# Mutating a minibinder against a Paenibacillus DUF1617 family protein

The target was a DUF1617 family protein from Paenibacillus.

Target sequence: MKIYNHQLEKLIVFLHSLELERKDSRMRTRFKNLLIDKLQTVMDETVEINKQYIAHDENNQPIKENGDYLIKDNVKRVADINELMNEAYEVPQDINNREMLLSIKDSVLNHSPATFKGDEADTYDMVCELVEQIEYE

Starting binder sequence: LLKYKLKYKRDNGNIHALLAFRKVLHKAKFYEEIGADTSELEKALDEMDEAMKNKDYKRVLEIRDAVFKQ

Modelled complex:
């Protein structure tokens, strides 16, 4: 199951919103916590990228303008961030994840609200495409 | 910043407030990494921590928005 880093936040929020029974709720919470941990790793990586693009003065001190630190070469910085956000987090469809991933697929497809509007509908479409990757025999 | 490293990491209360707190903490971590002054962001985190304890999630989101408005 491939999840692009830019999809993590919306997936986390969607999974949190589901009203689920006992075991399905535990599986959703387990998966949600894995995604939160990955999101924190991705955020830490953005810190390392952004550090590379901070402008420094002749004393090697960060330059501050208008309440924020000055970015050198913002076009390259944005490109590096986009590259990171387009990387995939792979959740292996192995025996250890079988119960969790099958519960997530069933919960998204069969235990979500009957109707969605606006941005919620777009988020549901995205989450459905993600869980349709789950193909255990 | 260390006192906040593990706070609200896996809180199942209000997910939007949890993520808002983590985003402000992430900005503070960035300032620390570049040698910048974190005092204003630490004050914001202290206020957000109090709001989280009081379940005042609207206040948490307002503080996040104020931090990123500039």
């Amino acid at each position: 199951m491939k999840i692009y880093n830019h999809q993590l936040e919306k997936l986390i929020v969607f999974l949190h919103s589901l009203e689920l029974e006992r075991k399905d709720s535990r599986m959703r919470t387990r998966f949600k916590n894995l995604l939160i941990d990955k999101l924190q790793t991705v955020m830490d990586e953005t810190v390392e990228i952004n550090k590379q693009y901070i402008a420094h003065d002749e004393n090697n001190q960060p330059i501050k303008e208008n309440g924020d630190y000055l970015i050198k070469d913002n076009v390259k910085r944005v490109a590096d961030i986009n590259e990171l956000m387009n990387e995939a987090y792979e959740v292996p469809q192995d025996i250890n994840n079988r119960e969790m991933l099958l519960s997530i697929k069933d919960s998204v497809l069969n235990h979500s609200p009957a109707t969605f509007k606006g941005d919620e509908a777009d988020t549901y479409d995205m989450v459905c495409e993600l869980v349709e990757q789950i193909e255990y025999e | 910043l260390l006192k906040y490293k593990l706070k609200y990491k896996r809180d199942n209360g209000n997910i939007h407030a949890l993520l808002a707190f983590r985003k402000v903490l992430h900005k503070a971590k960035f300032y620390e990494e570049i040698g910048a002054d974190t005092s204003e962001l630490e004050k914001a985190l202290d206020e957000m921590d109090e709001a989280m304890k009081n379940k005042d999630y609207k206040r948490v989101l307002e503080i996040r928005d104020a931090v990123f408005k500039q």

All the structures here were computed models of the complex, and the binding outcomes were predictions drawn from them rather than measurements.

## Candidate 1: Lys29Arg, Glu33Lys, Gln70Tyr

With Lys29Arg, Glu33Lys and Gln70Tyr, the binder was predicted to bind less tightly than the starting design, which stayed the reference (the best design so far). Binder Glu33, on helix 2, had formed a salt bridge with target Lys51, while Lys29 and Gln70 had only grazed target Asp44 and Asp68, respectively. A lysine facing Lys51 may have replaced attraction with repulsion, but the variant could not be placed reliably and no mutation was tested alone.

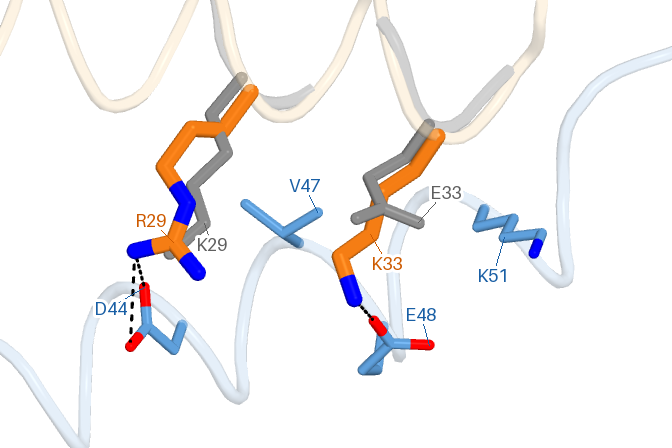
Glu33Lys and Lys29Arg beside target Asp44, Val47, Glu48 and Lys51, with old side chains gray, new ones orange and target residues blue. Here and below, any dashes link polar atoms that lie close in one sampled model; the text goes by what most predictions agree on, which may be fewer bonds.

## Candidate 2: Asn12Glu

The predicted interface for Asn12Glu was about as good as the reference's, and the mutation was not kept. The binder's loop asparagine had hydrogen-bonded to target Lys32. Glutamate could in principle pair with a lysine, yet it found no lasting partner, so the original bond probably contributed little.

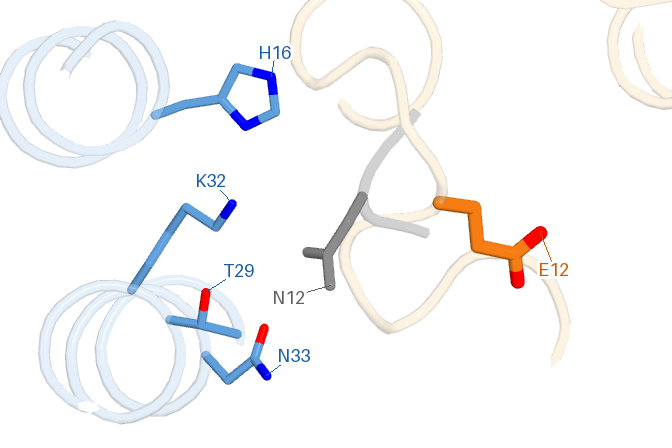
Asn12Glu with target His16, Thr29, Lys32 and Asn33.

## Candidate 3: Gln70Thr

In predicted binding, Gln70Thr left the binder on par with the reference, and it was not adopted. The binder's terminal glutamine had only brushed target Asp68, and threonine held no regular contact. Binder Ile34 picked up packing against target Ile54, without evident benefit.

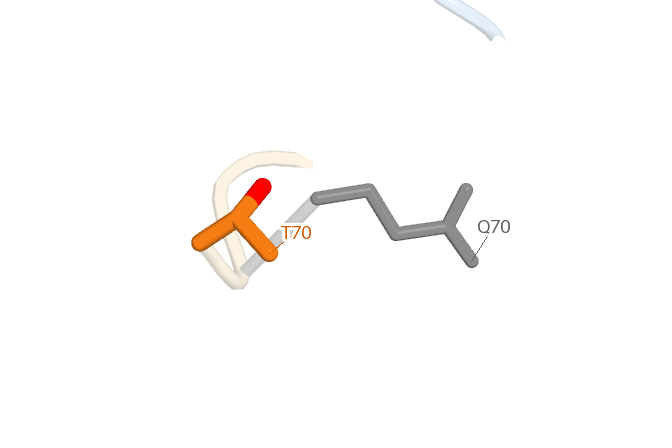
Gln70Thr, with no target residue near enough to draw.

## Candidate 4: Arg10Phe, Ile34Leu

With Arg10Phe and Ile34Leu, the binder was expected to bind far less tightly, and both were dropped. Binder Arg10, on helix 1, had rested against target Asn33 and paired with Asp37, while binder Ile34, on helix 2, had touched target Tyr69. Phenylalanine cannot form a salt bridge, and leucine branches differently from isoleucine. Either could have mattered, and there was no trustworthy model to separate them.

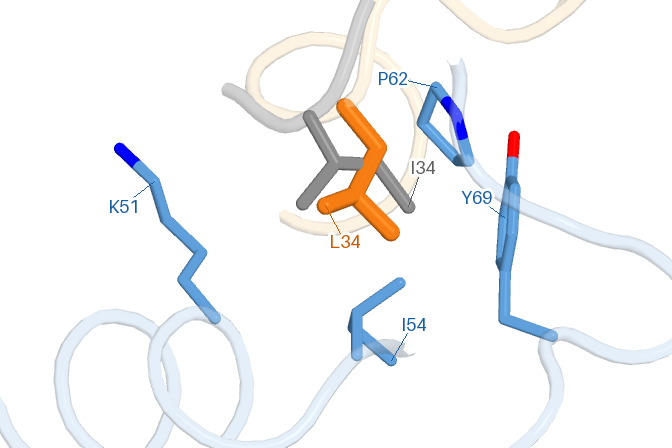
Ile34Leu with target Lys51, Ile54, Pro62 and Tyr69.

## Candidate 5: Ile34Thr

The computed interface for Ile34Thr was worse than the reference's, so isoleucine stayed. Threonine keeps the branch next to the backbone but is smaller and carries a hydroxyl. Its contacts were uncertain, though it plausibly offered too little nonpolar surface to the ring of target Tyr69.

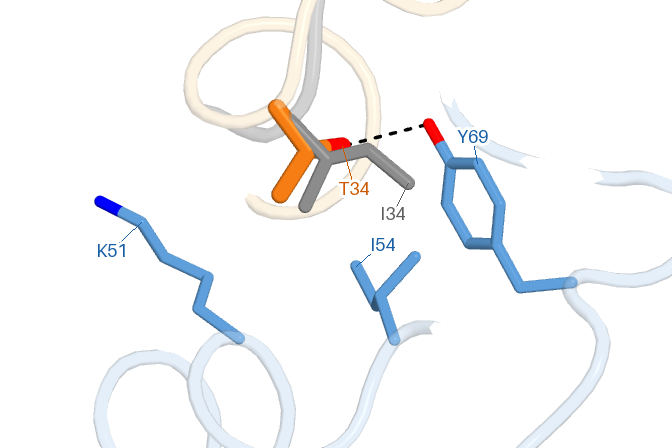
Ile34Thr with target Lys51, Ile54 and Tyr69.

## Candidate 6: Ile15Asn

In modelled binding, Ile15Asn made the binder far inferior to the reference and was rejected. Binder Ile15, early in helix 2, had packed against Ile12 and His16 on a target helix. No dependable pose emerged with asparagine. Since this was a lone mutation, it suggested that this patch needed hydrophobic cover that a small polar amide could not supply.

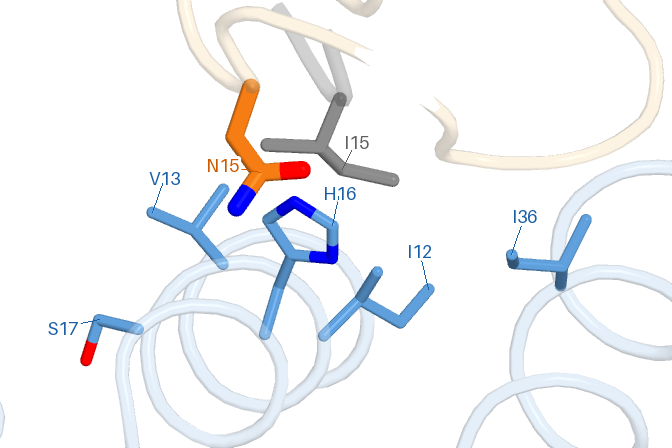
Ile15Asn with target Ile12, Val13, His16, Ser17 and Ile36.

## Candidate 7: Asn12Tyr, Ile34Asp

With Asn12Tyr and Ile34Asp, predicted binding was much weaker, and the reference stood. The original side chains had met target Lys32 and Tyr69, respectively, and the new contacts could not be established. Aspartate seemed the likelier cause, since burying a charge is costly and binder position 12 had already tolerated one substitution, but the pair did not isolate it.

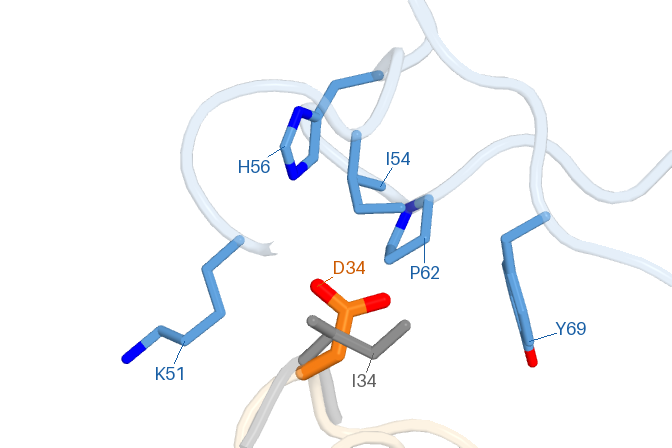
Ile34Asp laid onto the earlier design's pose, with target Lys51, Ile54, His56, Pro62 and Tyr69.

## Candidate 8: Ile15Leu, Leu19His, Phe30Thr

The predicted interface for Ile15Leu, Leu19His and Phe30Thr was far worse than the reference's, and none was kept. Along binder helix 2, Ile15 had covered target Ile12 and His16, Leu19 had leaned on target Glu9, and Phe30 had spanned target Val47, Asn50, Lys51 and Ile54. Reshaping one packing residue and making two more polar probably eroded that face, although the variant's placement was too uncertain to say where.

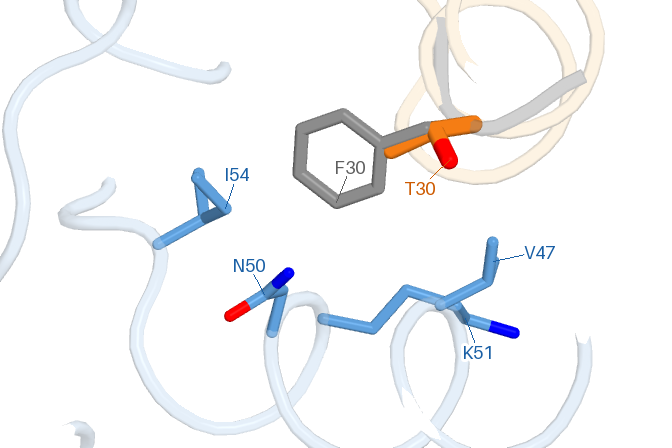
Phe30Thr laid onto the earlier design's pose, with target Val47, Asn50, Lys51 and Ile54.

## Candidate 9: Arg10Lys, Lys29Leu, Gln70Arg

For predicted binding, Arg10Lys, Lys29Leu and Gln70Arg made the binder inferior to the reference and were discarded. Of the replaced binder residues, Arg10 had been the most engaged, with target Asn33 and Asp37. Lysine keeps the charge but has less reach and fewer hydrogen-bond donors. That was only one possible explanation, given the accompanying mutations and the lack of a clear pose.

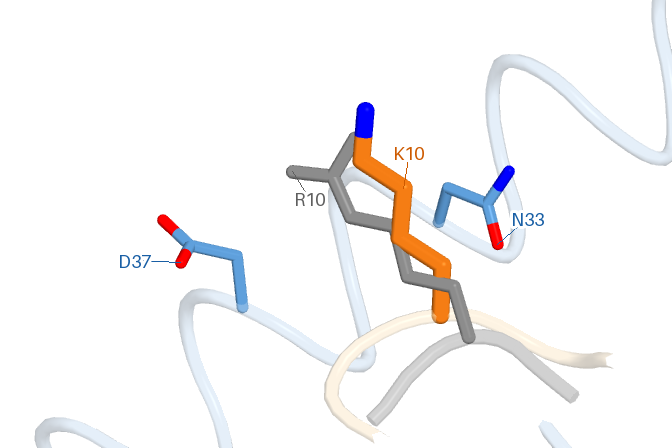
Arg10Lys with target Asn33 and Asp37.

## Candidate 10: Phe30Trp

With Phe30Trp, the binder was predicted to bind far less tightly, so phenylalanine stayed. Its ring had lain against target Val47, Asn50, Lys51 and Ile54, whereas the tryptophan variant had no convincing placement. Being aromatic was apparently not enough, and the larger indole may not have fitted between the two helices.

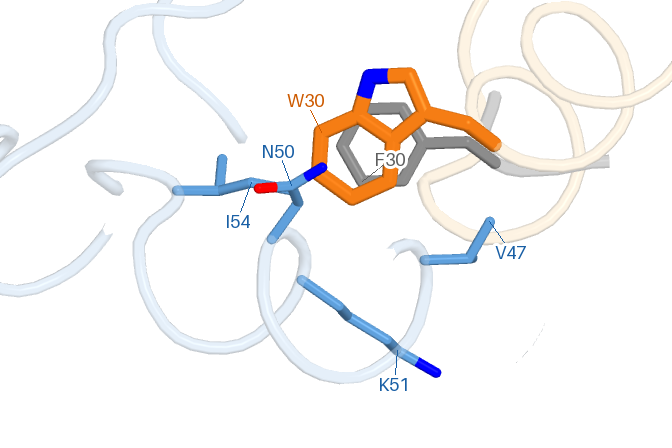
Phe30Trp with target Val47, Asn50, Lys51 and Ile54.

## Candidate 11: His26Met, Phe30Met

The modelled interface for His26Met and Phe30Met was roughly equal to the reference's, and neither was carried forward. Binder His26 had packed against target Met43 and Val47 and hydrogen-bonded to the Met43 backbone. Binder Met26 kept only the packing on target Met43, and Met30 touched only target Val47. Flexible nonpolar chains may have adapted well enough, though the thinner contacts did not explain the tie.

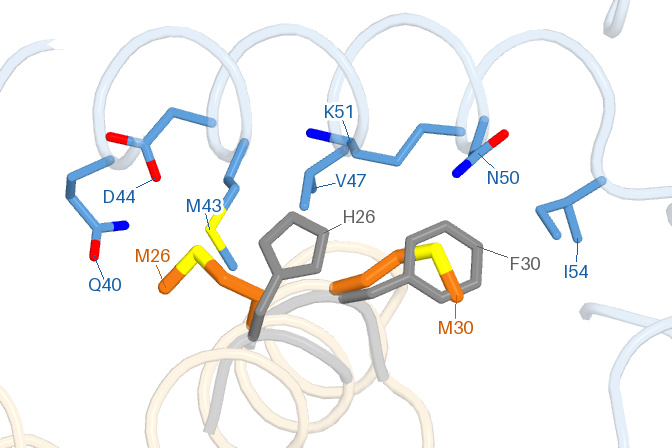
His26Met and Phe30Met with target Gln40, Met43, Asp44, Val47, Asn50, Lys51 and Ile54.

## Candidate 12: Arg10Pro

In computed binding, Arg10Pro left the binder inferior to the reference and was dropped. Proline cannot reproduce the salt bridge to target Asp37, and it lacks the backbone NH used in helical hydrogen bonding. With no reliable complex to inspect, lost contacts and a disturbed end of binder helix 1 both remained plausible.

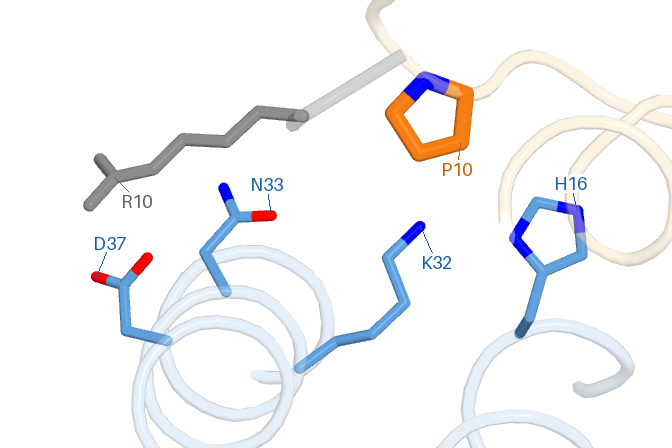
Arg10Pro laid onto the earlier design's pose, with target His16, Lys32, Asn33 and Asp37.

## Candidate 13: Tyr4Phe, Lys69Ser

With Tyr4Phe and Lys69Ser, the binder was predicted to bind more tightly and became the new reference. Neither binder position, on helices 1 and 4 respectively, engaged the target consistently before or after. Binder Ile34 gained packing against target Ile54, but that had also happened in candidate 3 without benefit. The contacts therefore left the gain unexplained, and its cause may have been indirect.

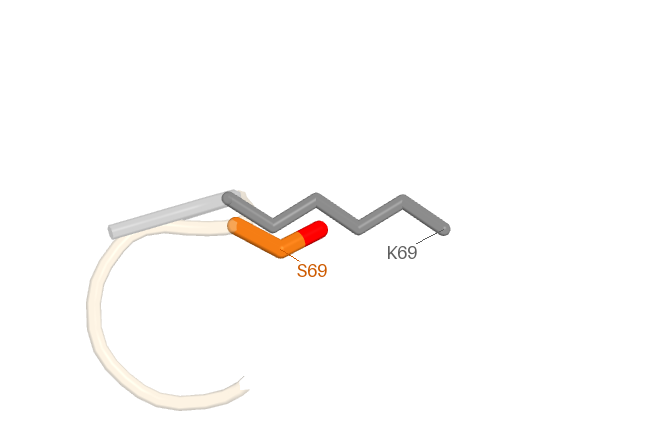
Lys69Ser, with no target residue near enough to draw.

## Candidate 14: Arg10Lys, Glu33Val, Ala36Ser

The predicted interface for Arg10Lys, Glu33Val and Ala36Ser was far worse than that of the new reference, and all were rejected. Binder Glu33 had touched target Val47 and paired with Lys51, despite the nearby negative charge of target Glu48. The binder's loop residue Ala36 had rested on target Tyr69, and Arg10 had still met target Asn33 and Asp37. Removing a salt bridge and adding a hydroxyl beside a ring could both have hurt, but the new arrangement was unresolved.

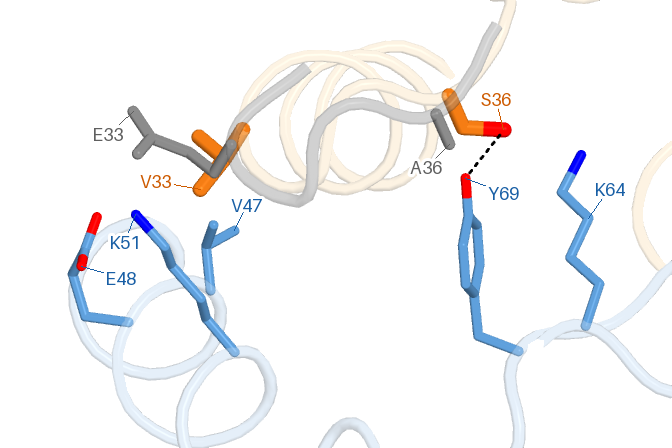
Glu33Val and Ala36Ser with target Val47, Glu48, Lys51, Lys64 and Tyr69.

## Candidate 15: Ile15Val, Ile34Lys

In expected binding, Ile15Val and Ile34Lys made the binder far inferior to the reference, which kept both isoleucines. Binder Ile15 had contacted target Ile12 and His16, and Ile34 had reached target Lys51, Ile54 and Tyr69. Valine may have covered the first patch less fully, while lysine would have brought a positive charge next to target Lys51. Neither idea could be checked without a credible pose.

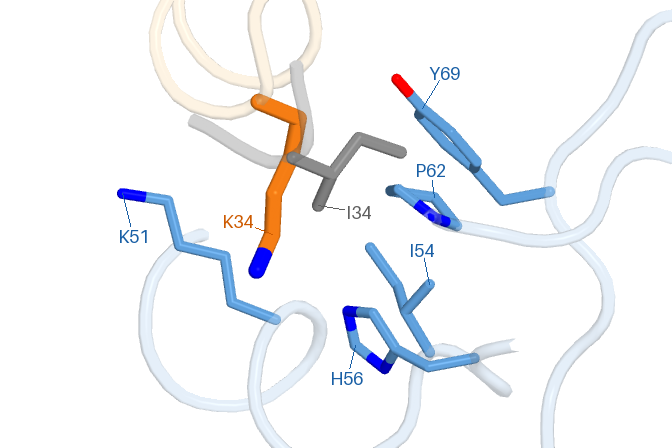
Ile34Lys with target Lys51, Ile54, His56, Pro62 and Tyr69.

## Candidate 16: Arg22Met

With Arg22Met, the binder was predicted to bind more tightly, and the mutation joined the reference. Binder Arg22, midway along helix 2, had contacted only target Gln40, through packing and a hydrogen bond. Methionine settled against target Ile36, Leu39, Gln40 and Met43, a largely hydrophobic patch that presumably suited an uncharged chain better.

Binder His26 also gained a hydrogen bond to target Gln40 and packing against Gln40 and Asp44. Meanwhile, binder Arg10 lost its contacts with target Asn33 and Asp37, so that salt bridge appeared dispensable in this design.

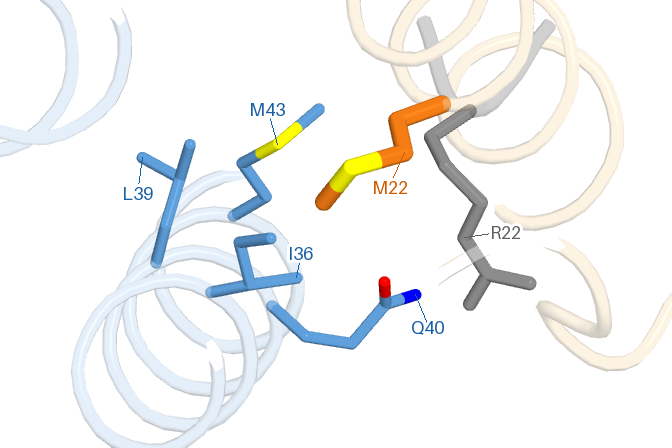
Arg22Met with target Ile36, Leu39, Gln40 and Met43.

## Candidate 17: Ile34Met

The computed interface for Ile34Met was far worse than the reference's, and isoleucine was retained. Methionine kept the contacts with target Lys51, Pro62 and Tyr69 and added Ile54, while binder Phe30 gained target Tyr69. However, binder His26 lost its hydrogen bond and packing with target Gln40, and binder Ala36 came off target Tyr69. The longer chain may have shifted the binder, gaining local contacts at the expense of the overall fit.

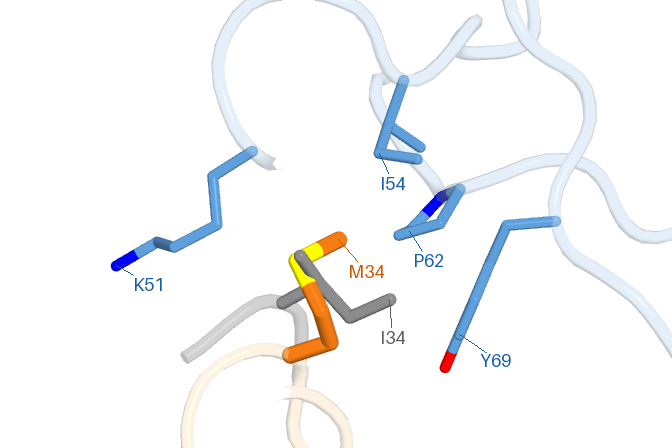
Ile34Met with target Lys51, Ile54, Pro62 and Tyr69.

## Candidate 18: Asp11Tyr, Lys27Glu, Lys53Glu

In predicted binding, Asp11Tyr, Lys27Glu and Lys53Glu made the binder superior to the reference, and all three were kept. These binder positions, in a loop, helix 2 and helix 3 respectively, had no persistent target contact before or after. Elsewhere, binder His26 gained packing on target Val47, binder Glu33 gained packing on target Lys51, and the backbone of binder Ile34 hydrogen-bonded to target His56. A more negative net charge or a small structural adjustment might have improved the seating, but no single mutation could be credited.

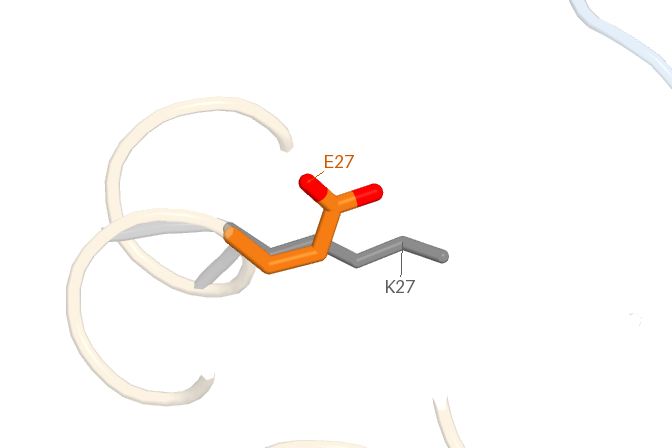
Lys27Glu, with no target residue near enough to draw.

## Candidate 19: His26Tyr, Glu33Trp

With His26Tyr and Glu33Trp, the binder was expected to bind far less tightly, and neither was kept. Binder Tyr26 preserved histidine's contacts with target Met43 and Asp44 and hydrogen-bonded to the target Gln40 backbone, but lost packing on Gln40 and Val47. Binder Trp33 still touched target Lys51, without the salt bridge or the Val47 contact.

Binder Tyr8, Met22 and Tyr31 also lost packing on target Gln40, Ile36 and Tyr69, respectively. Such scattered losses suggested that the bulkier pair had unsettled the wider interface.

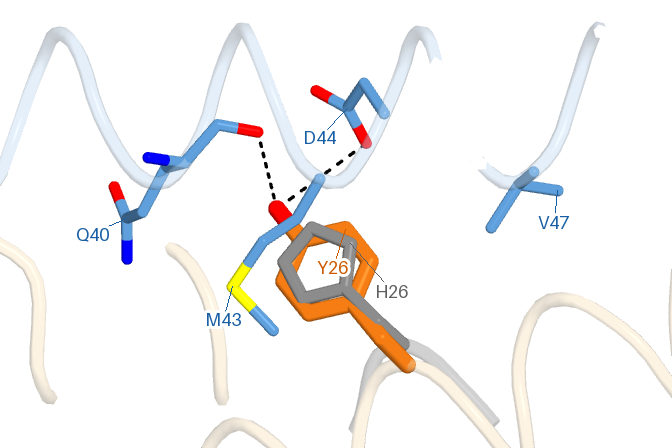
His26Tyr with target Gln40, Met43, Asp44 and Val47.

## The final design and what the target favored

Candidate 18 was the best overall and was predicted to bind far better than the start. It carried Tyr4Phe, Asp11Tyr, Arg22Met, Lys27Glu, Lys53Glu and Lys69Ser.

Final binder sequence: LLKFKLKYKRYNGNIHALLAFMKVLHEAKFYEEIGADTSELEKALDEMDEAMENKDYKRVLEIRDAVFSQ

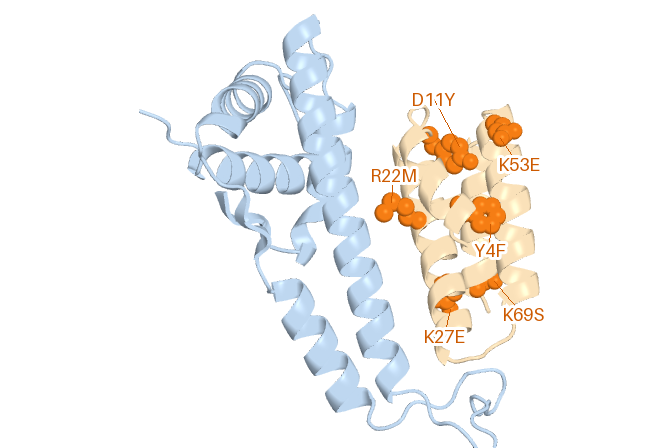
The final complex, with the target pale blue, the binder pale orange and side chains that differ from the start as orange spheres.

The predictions favored an interface carried by binder helix 2, with closely fitted nonpolar side chains. Binder Ile15 covered target Ile12, Val13 and His16, and binder Met22 lay against target Ile36, Leu39, Gln40 and Met43. Further along, binder Phe30 met target Val47, Asn50, Lys51 and Ile54, and binder Ile34 reached target Lys51, Ile54, Pro62 and Tyr69. Position 34 seemed to need isoleucine's shape as well as its hydrophobicity, since both threonine and methionine lowered predicted binding on their own.

Around these, the favored model had binder His26 hydrogen-bonded to target Asp44, although methionines at binder positions 26 and 30 had been tolerated together. Binder Glu33 paired with target Lys51, and every candidate replacing it fared worse, always alongside other mutations. Binder Lys9, Lys23 and Lys29 formed salt bridges with target Asp37, Glu9 and Asp44, respectively, though none was tested in isolation.

The predictions argued against polar or charged residues at binder positions 15 and 34, tryptophan at 30, and larger aromatics at 26 and 33 together. They favored methionine over arginine at 22, and twice rewarded sets of mutations outside the contact surface that left the packing residues intact.